# Tuning an antibody against UPF0235 protein B7Y04_06115

The target was the bacterial UPF0235 protein B7Y04_06115: MPEWYRQNGNCITLTLHVQPGAKKTAVAGLHGEALKIRLAAPPVEGRANEALLRFIADTFKVPLRNVELKQGEQSRHKRVEIHGSQFNPDSLLD

The starting antibody Fv, numbered sequentially along each chain, was: VH: QITLKESGPTLVKPTQTLTLTCTFSGFSVSISVVSFSWIRQPPGKALEWLASIDGNDDKYYNPSLKSRLTVTKDTSKNQVVLTMTNMDPVDTATYYCARLTMSPRQYWGQGTLVTVSS VL: DIQMTQSPSSLSTSVGDRVTITCRASQDIGDDLAWYQQKPGKAPKLLIYDATLLQSGVASRFSGSGSGTDFTFTISSLQPEDVATYFCQQRDDYQVTFGQGTKLEIK

All structures and binding effects described here were computed, not measured.

## CDR-L2 beside target His31

The first variant changed light-chain leucine 53 to phenylalanine and was expected to help. Leucine had rested against target His31, while the larger ring also reached Gly32, probably covering this patch more fully. Elsewhere, light-chain Ile29 gained a backbone hydrogen bond to target Gln19, and heavy-chain Ser103 lost one to target Ala28. The variant became the baseline, the best design so far.

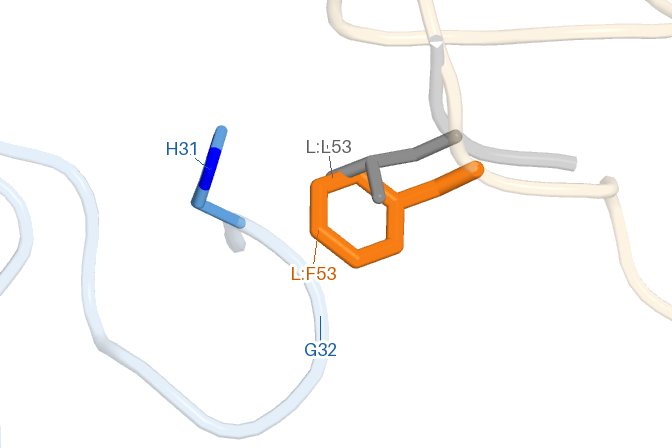
Light-chain leucine 53 (gray) to phenylalanine (orange), with target His31 and Gly32 in blue. Throughout, dashed lines are the polar contacts of just the one model drawn; the text counts only contacts that most of the models share.

Changing light-chain phenylalanine 53 to serine was expected to hurt badly. The antibody could no longer be placed reliably on the target. A small polar side chain presumably could not replace the ring's broad contact with target His31 and Gly32, and Phe53 stayed.

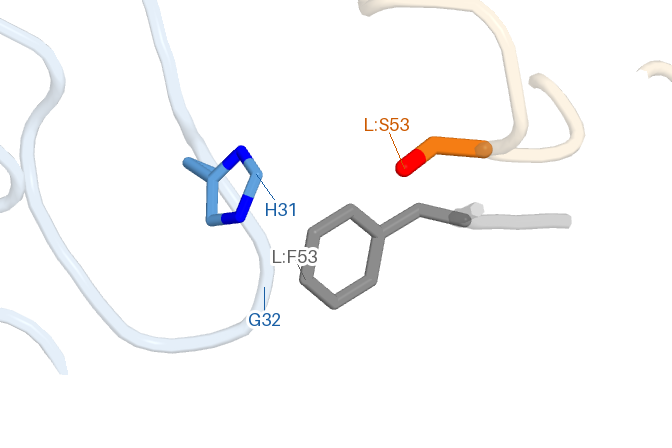
Light-chain phenylalanine 53 to serine, beside target His31 and Gly32.

## CDR-H3 and CDR-L1 along the target's strands

Heavy-chain proline 104 to asparagine, in CDR-H3, was expected to help. Asparagine kept proline's contact with target Leu30 and added a hydrogen bond to its backbone, which proline cannot donate. Neighbouring heavy-chain Ser103 shifted its backbone pairing from target Leu30 to Ala28, and its hydroxyl bonded to both residues' backbones. The loop apparently fitted the strand better, and Asn104 joined the baseline.

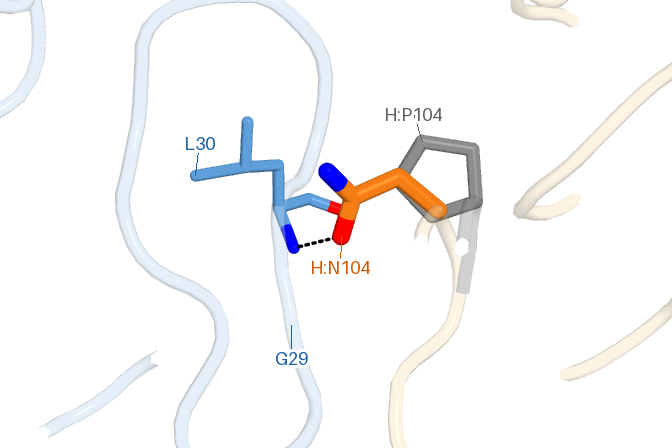
Heavy-chain proline 104 to asparagine, with target Gly29 and Leu30.

In CDR-L1, light-chain aspartate 31 to leucine was expected to hurt. Aspartate had hydrogen-bonded to target His17, lain against His17 and His31, and formed a salt bridge with Lys36. Leucine only grazed His31, suggesting that a hydrocarbon suited this polar site poorly. Aspartate was retained.

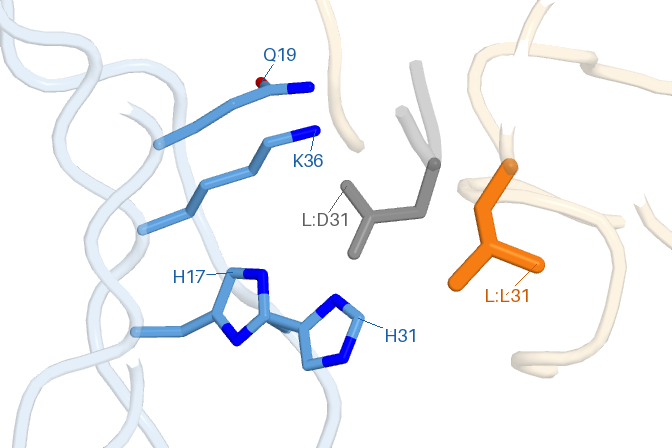
Light-chain aspartate 31 to leucine, among target His17, Gln19, His31 and Lys36.

Back in CDR-H3, heavy-chain serine 103 to isoleucine was expected to hurt considerably. Backbone pairing with target Ala28 survived, but the hydroxyl's bonds to the Ala28 and Leu30 backbones disappeared. In this baseline, those bonds may have mattered more than extra hydrophobic bulk. The mutation was dropped.

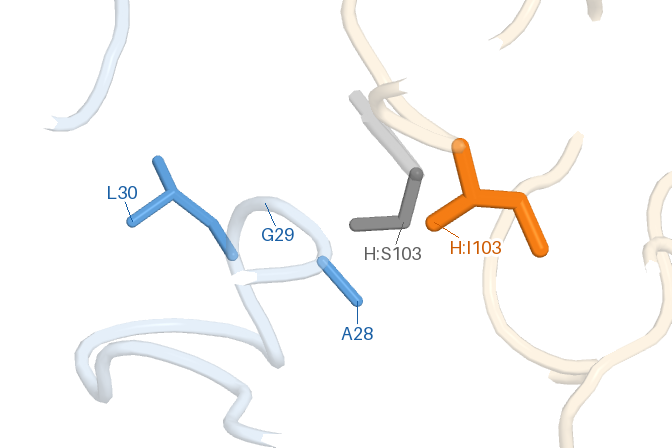
Heavy-chain serine 103 to isoleucine, along target Ala28, Gly29 and Leu30.

## The light chain's acidic loops and neighbouring CDR-H3

One variant combined light-chain aspartate 31 to histidine, aspartate 50 to glutamine and aspartate 92 to glutamine, and was expected to hurt severely. Asp31 and Asp50 had both paired with target Lys36, while Asp92 lay at the fringe of target Arg38. No dependable complex emerged, and the baseline stood. Losing negative charge opposite a basic patch was a plausible cause, though no single mutation could be blamed.

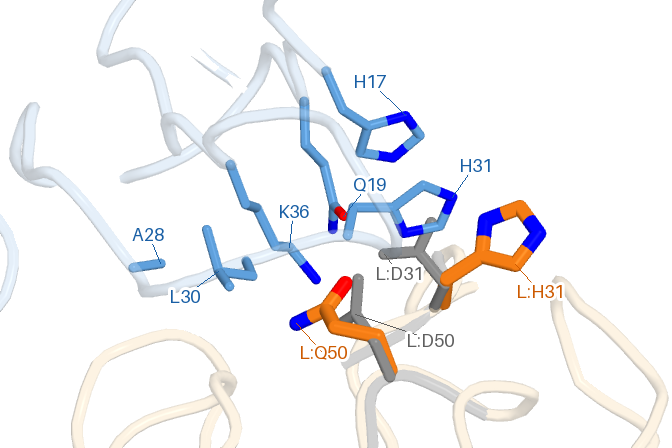
Light-chain aspartate 50 to glutamine and aspartate 31 to histidine, overlaid on the earlier pose near target His17, His31 and Lys36.

Heavy-chain asparagine 104 to methionine, with light-chain phenylalanine 53 to glutamine and aspartate 93 to glutamine, was expected to hurt greatly. The original side chains had supplied, respectively, a hydrogen bond to target Leu30, a ring against His31 and a salt bridge to Arg38. Any of these losses could have mattered, but the variant's position was too uncertain to reveal new contacts. It was set aside.

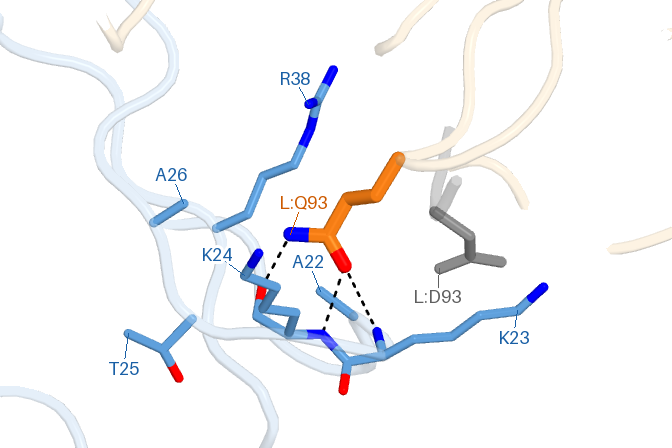
Light-chain aspartate 93 to glutamine, near target Lys23, Lys24 and Arg38.

Together, heavy-chain glycine 55 to leucine, heavy-chain methionine 102 to phenylalanine and light-chain glycine 30 to aspartate were expected to help. Phe102 kept methionine's contacts with target Val27, Ala28 and Gly29 and extended to Leu93 in a helix. Light-chain Asp30 formed a salt bridge with target Arg76, where glycine had only brushed Gln19. Heavy-chain position 55 made no lasting contact before or after. Fuller hydrophobic packing, the new charge pair or both may have outweighed light-chain Asp31 losing its bond to target His17. All three mutations entered the baseline.

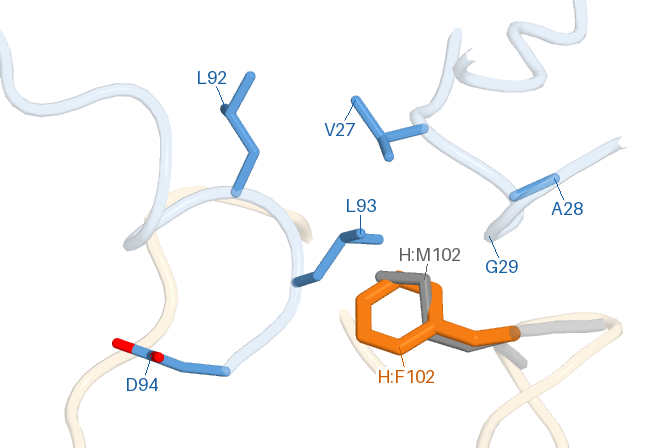
Heavy-chain methionine 102 to phenylalanine, with target Val27, Ala28, Gly29 and Leu93.

A variant carrying heavy-chain asparagine 104 to glutamate, light-chain phenylalanine 53 to arginine and light-chain tyrosine 94 to aspartate was expected to hurt sharply. Charges replaced neutral side chains that had nestled against target Leu30, His31 and Lys23, respectively, perhaps making those surfaces costly to bury. The modelled complex was unreliable, and nothing was carried forward.

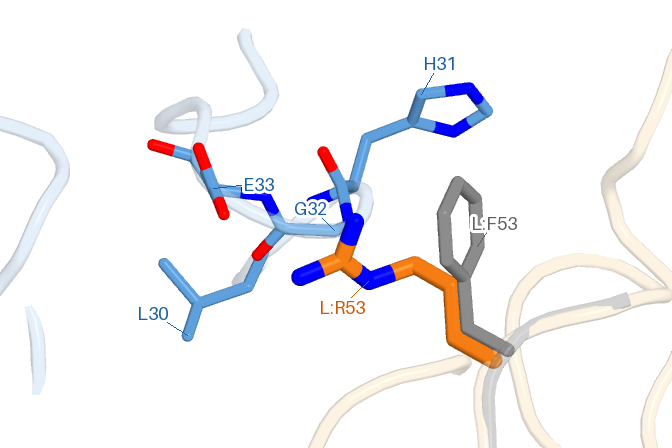
Light-chain phenylalanine 53 to arginine, superimposed on the earlier pose beside target Leu30, His31, Gly32 and Glu33.

Reverting heavy-chain phenylalanine 102 to methionine and light-chain aspartate 30 to glycine, while changing heavy-chain asparagine 104 to isoleucine, was expected to hurt substantially. Methionine missed target Val27, and glycine gave up the salt bridge to Arg76. Isoleucine still touched target Leu30 but lacked the hydrogen bond. This fitted the earlier gains without separating their causes, and the baseline was kept.

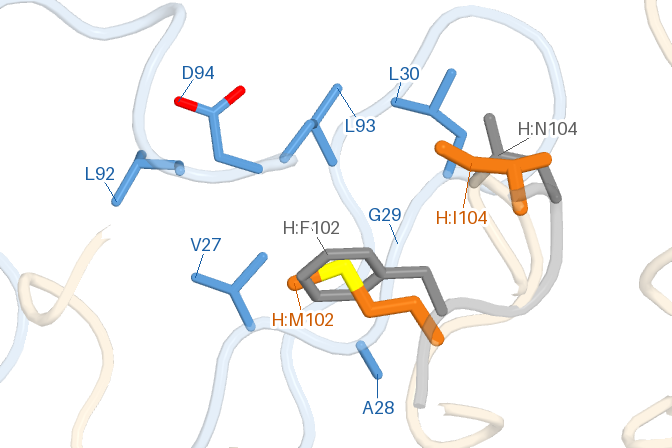
Heavy-chain phenylalanine 102 to methionine and asparagine 104 to isoleucine, near target Val27, Leu30 and Leu93.

## The rim and centre of the interface

Light-chain glutamine 95 to serine, in CDR-L3, was expected to make little difference. Neither side chain engaged the target consistently, which probably explained the result. Glutamine remained.

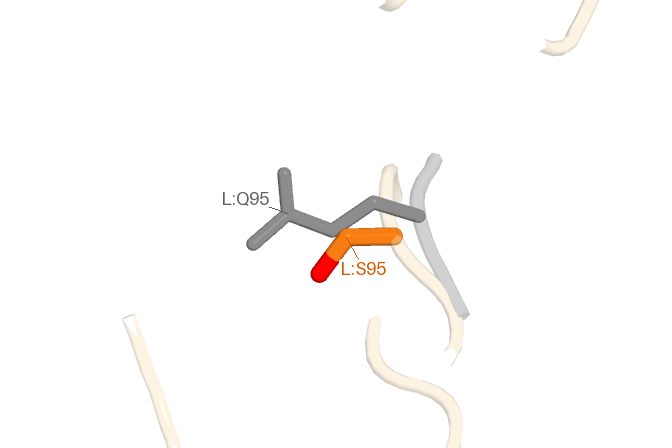
Light-chain glutamine 95 to serine, with no target residue close enough to draw.

Heavy-chain tyrosine 60 to valine and serine 103 to isoleucine, plus light-chain phenylalanine 53 to leucine, were expected to leave binding about the same. Valine lost a faint contact with target Lys24, isoleucine again lacked the hydroxyl's bonds, and leucine fell short of target Gly32. New hydrogen bonds linked heavy-chain Ser30 to the target backbone at Ser91 and Asp94, and light-chain Tyr49 to it at Gly32. These might have compensated, but the contacts did not clearly explain why Ile103 and Leu53, each less favorable alone, were tolerated here. The baseline did not change.

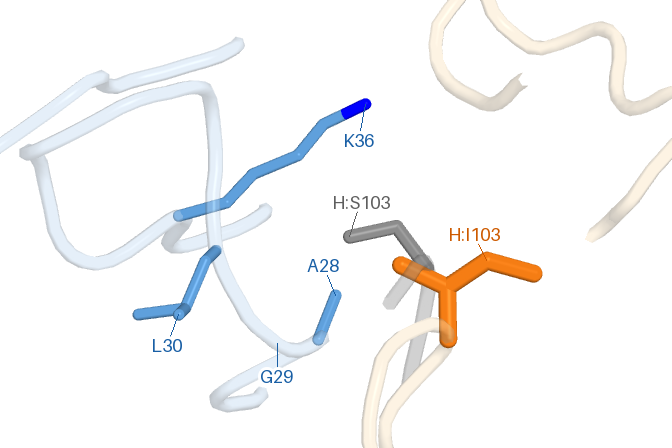
Heavy-chain serine 103 to isoleucine, with target Ala28, Gly29, Leu30 and Lys36.

Combining heavy-chain arginine 105 to tyrosine with light-chain aspartate 30 to isoleucine and aspartate 31 to lysine was expected to hurt badly. Arg105 had bonded to the backbone of target Leu93, and Asp30 had paired with target Arg76, while Asp31 made only glancing contacts by then. A more positive CDR-L1 may have repelled the basic surface, but there was no trustworthy arrangement to inspect. The variant was discarded.

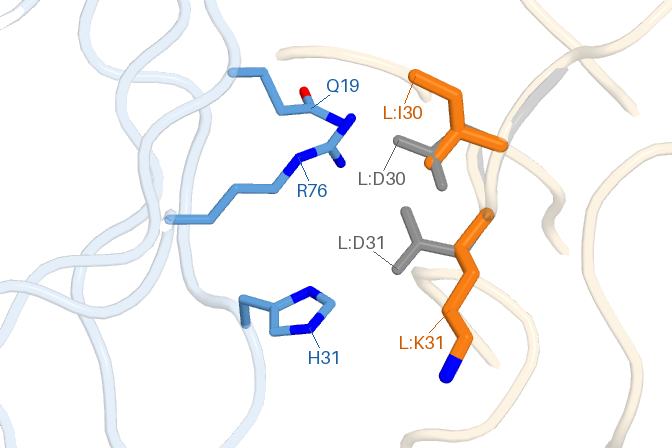
Light-chain aspartate 30 to isoleucine and aspartate 31 to lysine, placed on the earlier pose near target Gln19, His31 and Arg76.

Heavy-chain serine 28 to glycine and threonine 101 to glutamine, alongside light-chain aspartate 32 to asparagine, were expected to help. Both heavy-chain positions stayed at the margin, although adjacent Val29 in CDR-H1 settled against target Asp94. Light-chain Asn32 kept a hydrogen bond to target Gln19 and traded salt bridges with Lys36 and Arg38 for a hydrogen bond to Lys36. A neutral amide may have been cheaper to bury, but the contacts alone did not explain the gain. The whole set joined the baseline.

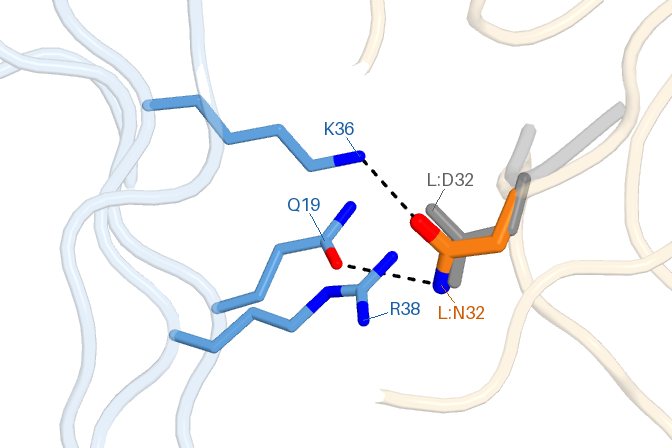
Light-chain aspartate 32 to asparagine, facing target Gln19, Lys36 and Arg38.

Changing heavy-chain phenylalanine 102 to leucine, heavy-chain serine 103 to aspartate and light-chain tyrosine 94 to arginine was expected to hurt greatly. Leucine lost the packing against target Val27 and Ala28. Aspartate gained salt bridges to target Lys36 and Arg38 but gave up serine's side-chain bonds to the strand. Arginine skimmed target Ala26, whereas tyrosine had by then no stable partner. The new charge pairs apparently could not offset the other changes, and the variant was not kept.

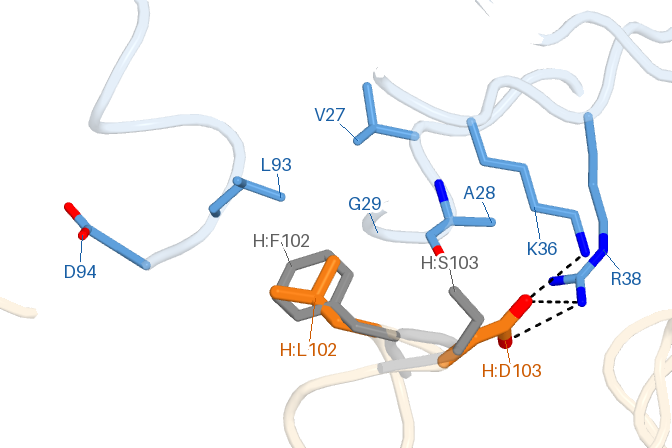
Heavy-chain phenylalanine 102 to leucine and serine 103 to aspartate, among target Val27, Ala28, Lys36, Arg38 and Leu93.

## The whole interface

The best design carried heavy-chain Gly28, Leu55, Gln101, Phe102 and Asn104, with light-chain Asp30, Asn32 and Phe53. It was predicted to bind far better than the starting antibody, in a confidently modelled complex.

Its sequence was: VH: QITLKESGPTLVKPTQTLTLTCTFSGFGVSISVVSFSWIRQPPGKALEWLASIDLNDDKYYNPSLKSRLTVTKDTSKNQVVLTMTNMDPVDTATYYCARLQFSNRQYWGQGTLVTVSS VL: DIQMTQSPSSLSTSVGDRVTITCRASQDIDDNLAWYQQKPGKAPKLLIYDATFLQSGVASRFSGSGSGTDFTFTISSLQPEDVATYFCQQRDDYQVTFGQGTKLEIK

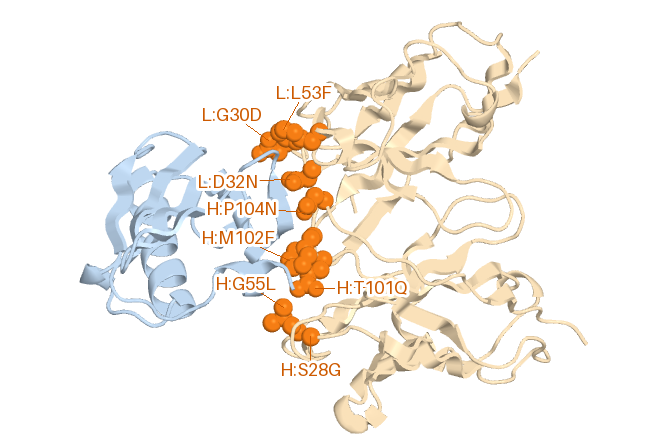
The final complex, with the target pale blue, the antibody pale orange and side chains that differ from the start as orange spheres.

The predictions favored a CDR-H3 that followed the target strand from Val27 to Leu30. That meant a large hydrophobic side chain at heavy-chain 102, reaching target Leu93, and neutral hydrogen-bond donors at 103 and 104. At light-chain 53, an aromatic ring over target His31 and Gly32 did best. Heavy-chain Asn104 and light-chain Phe53 each earned support alone, while the other adopted mutations did so only in groups.

Around this centre, the favored designs met basic target residues with acids: heavy-chain Asp54 and Asp58 faced Lys24, while light-chain Asp30, Asp50 and Asp93 faced Arg76, Lys36 and Arg38, respectively. Polar side chains suited light-chain 31 and 32, though 32 did not need a charge. The predictions argued against a small polar residue at light-chain 53, leucine at light-chain 31, or stripping several light-chain acids at once. Replacing heavy-chain Ser103 was also risky, tolerated in only one combination.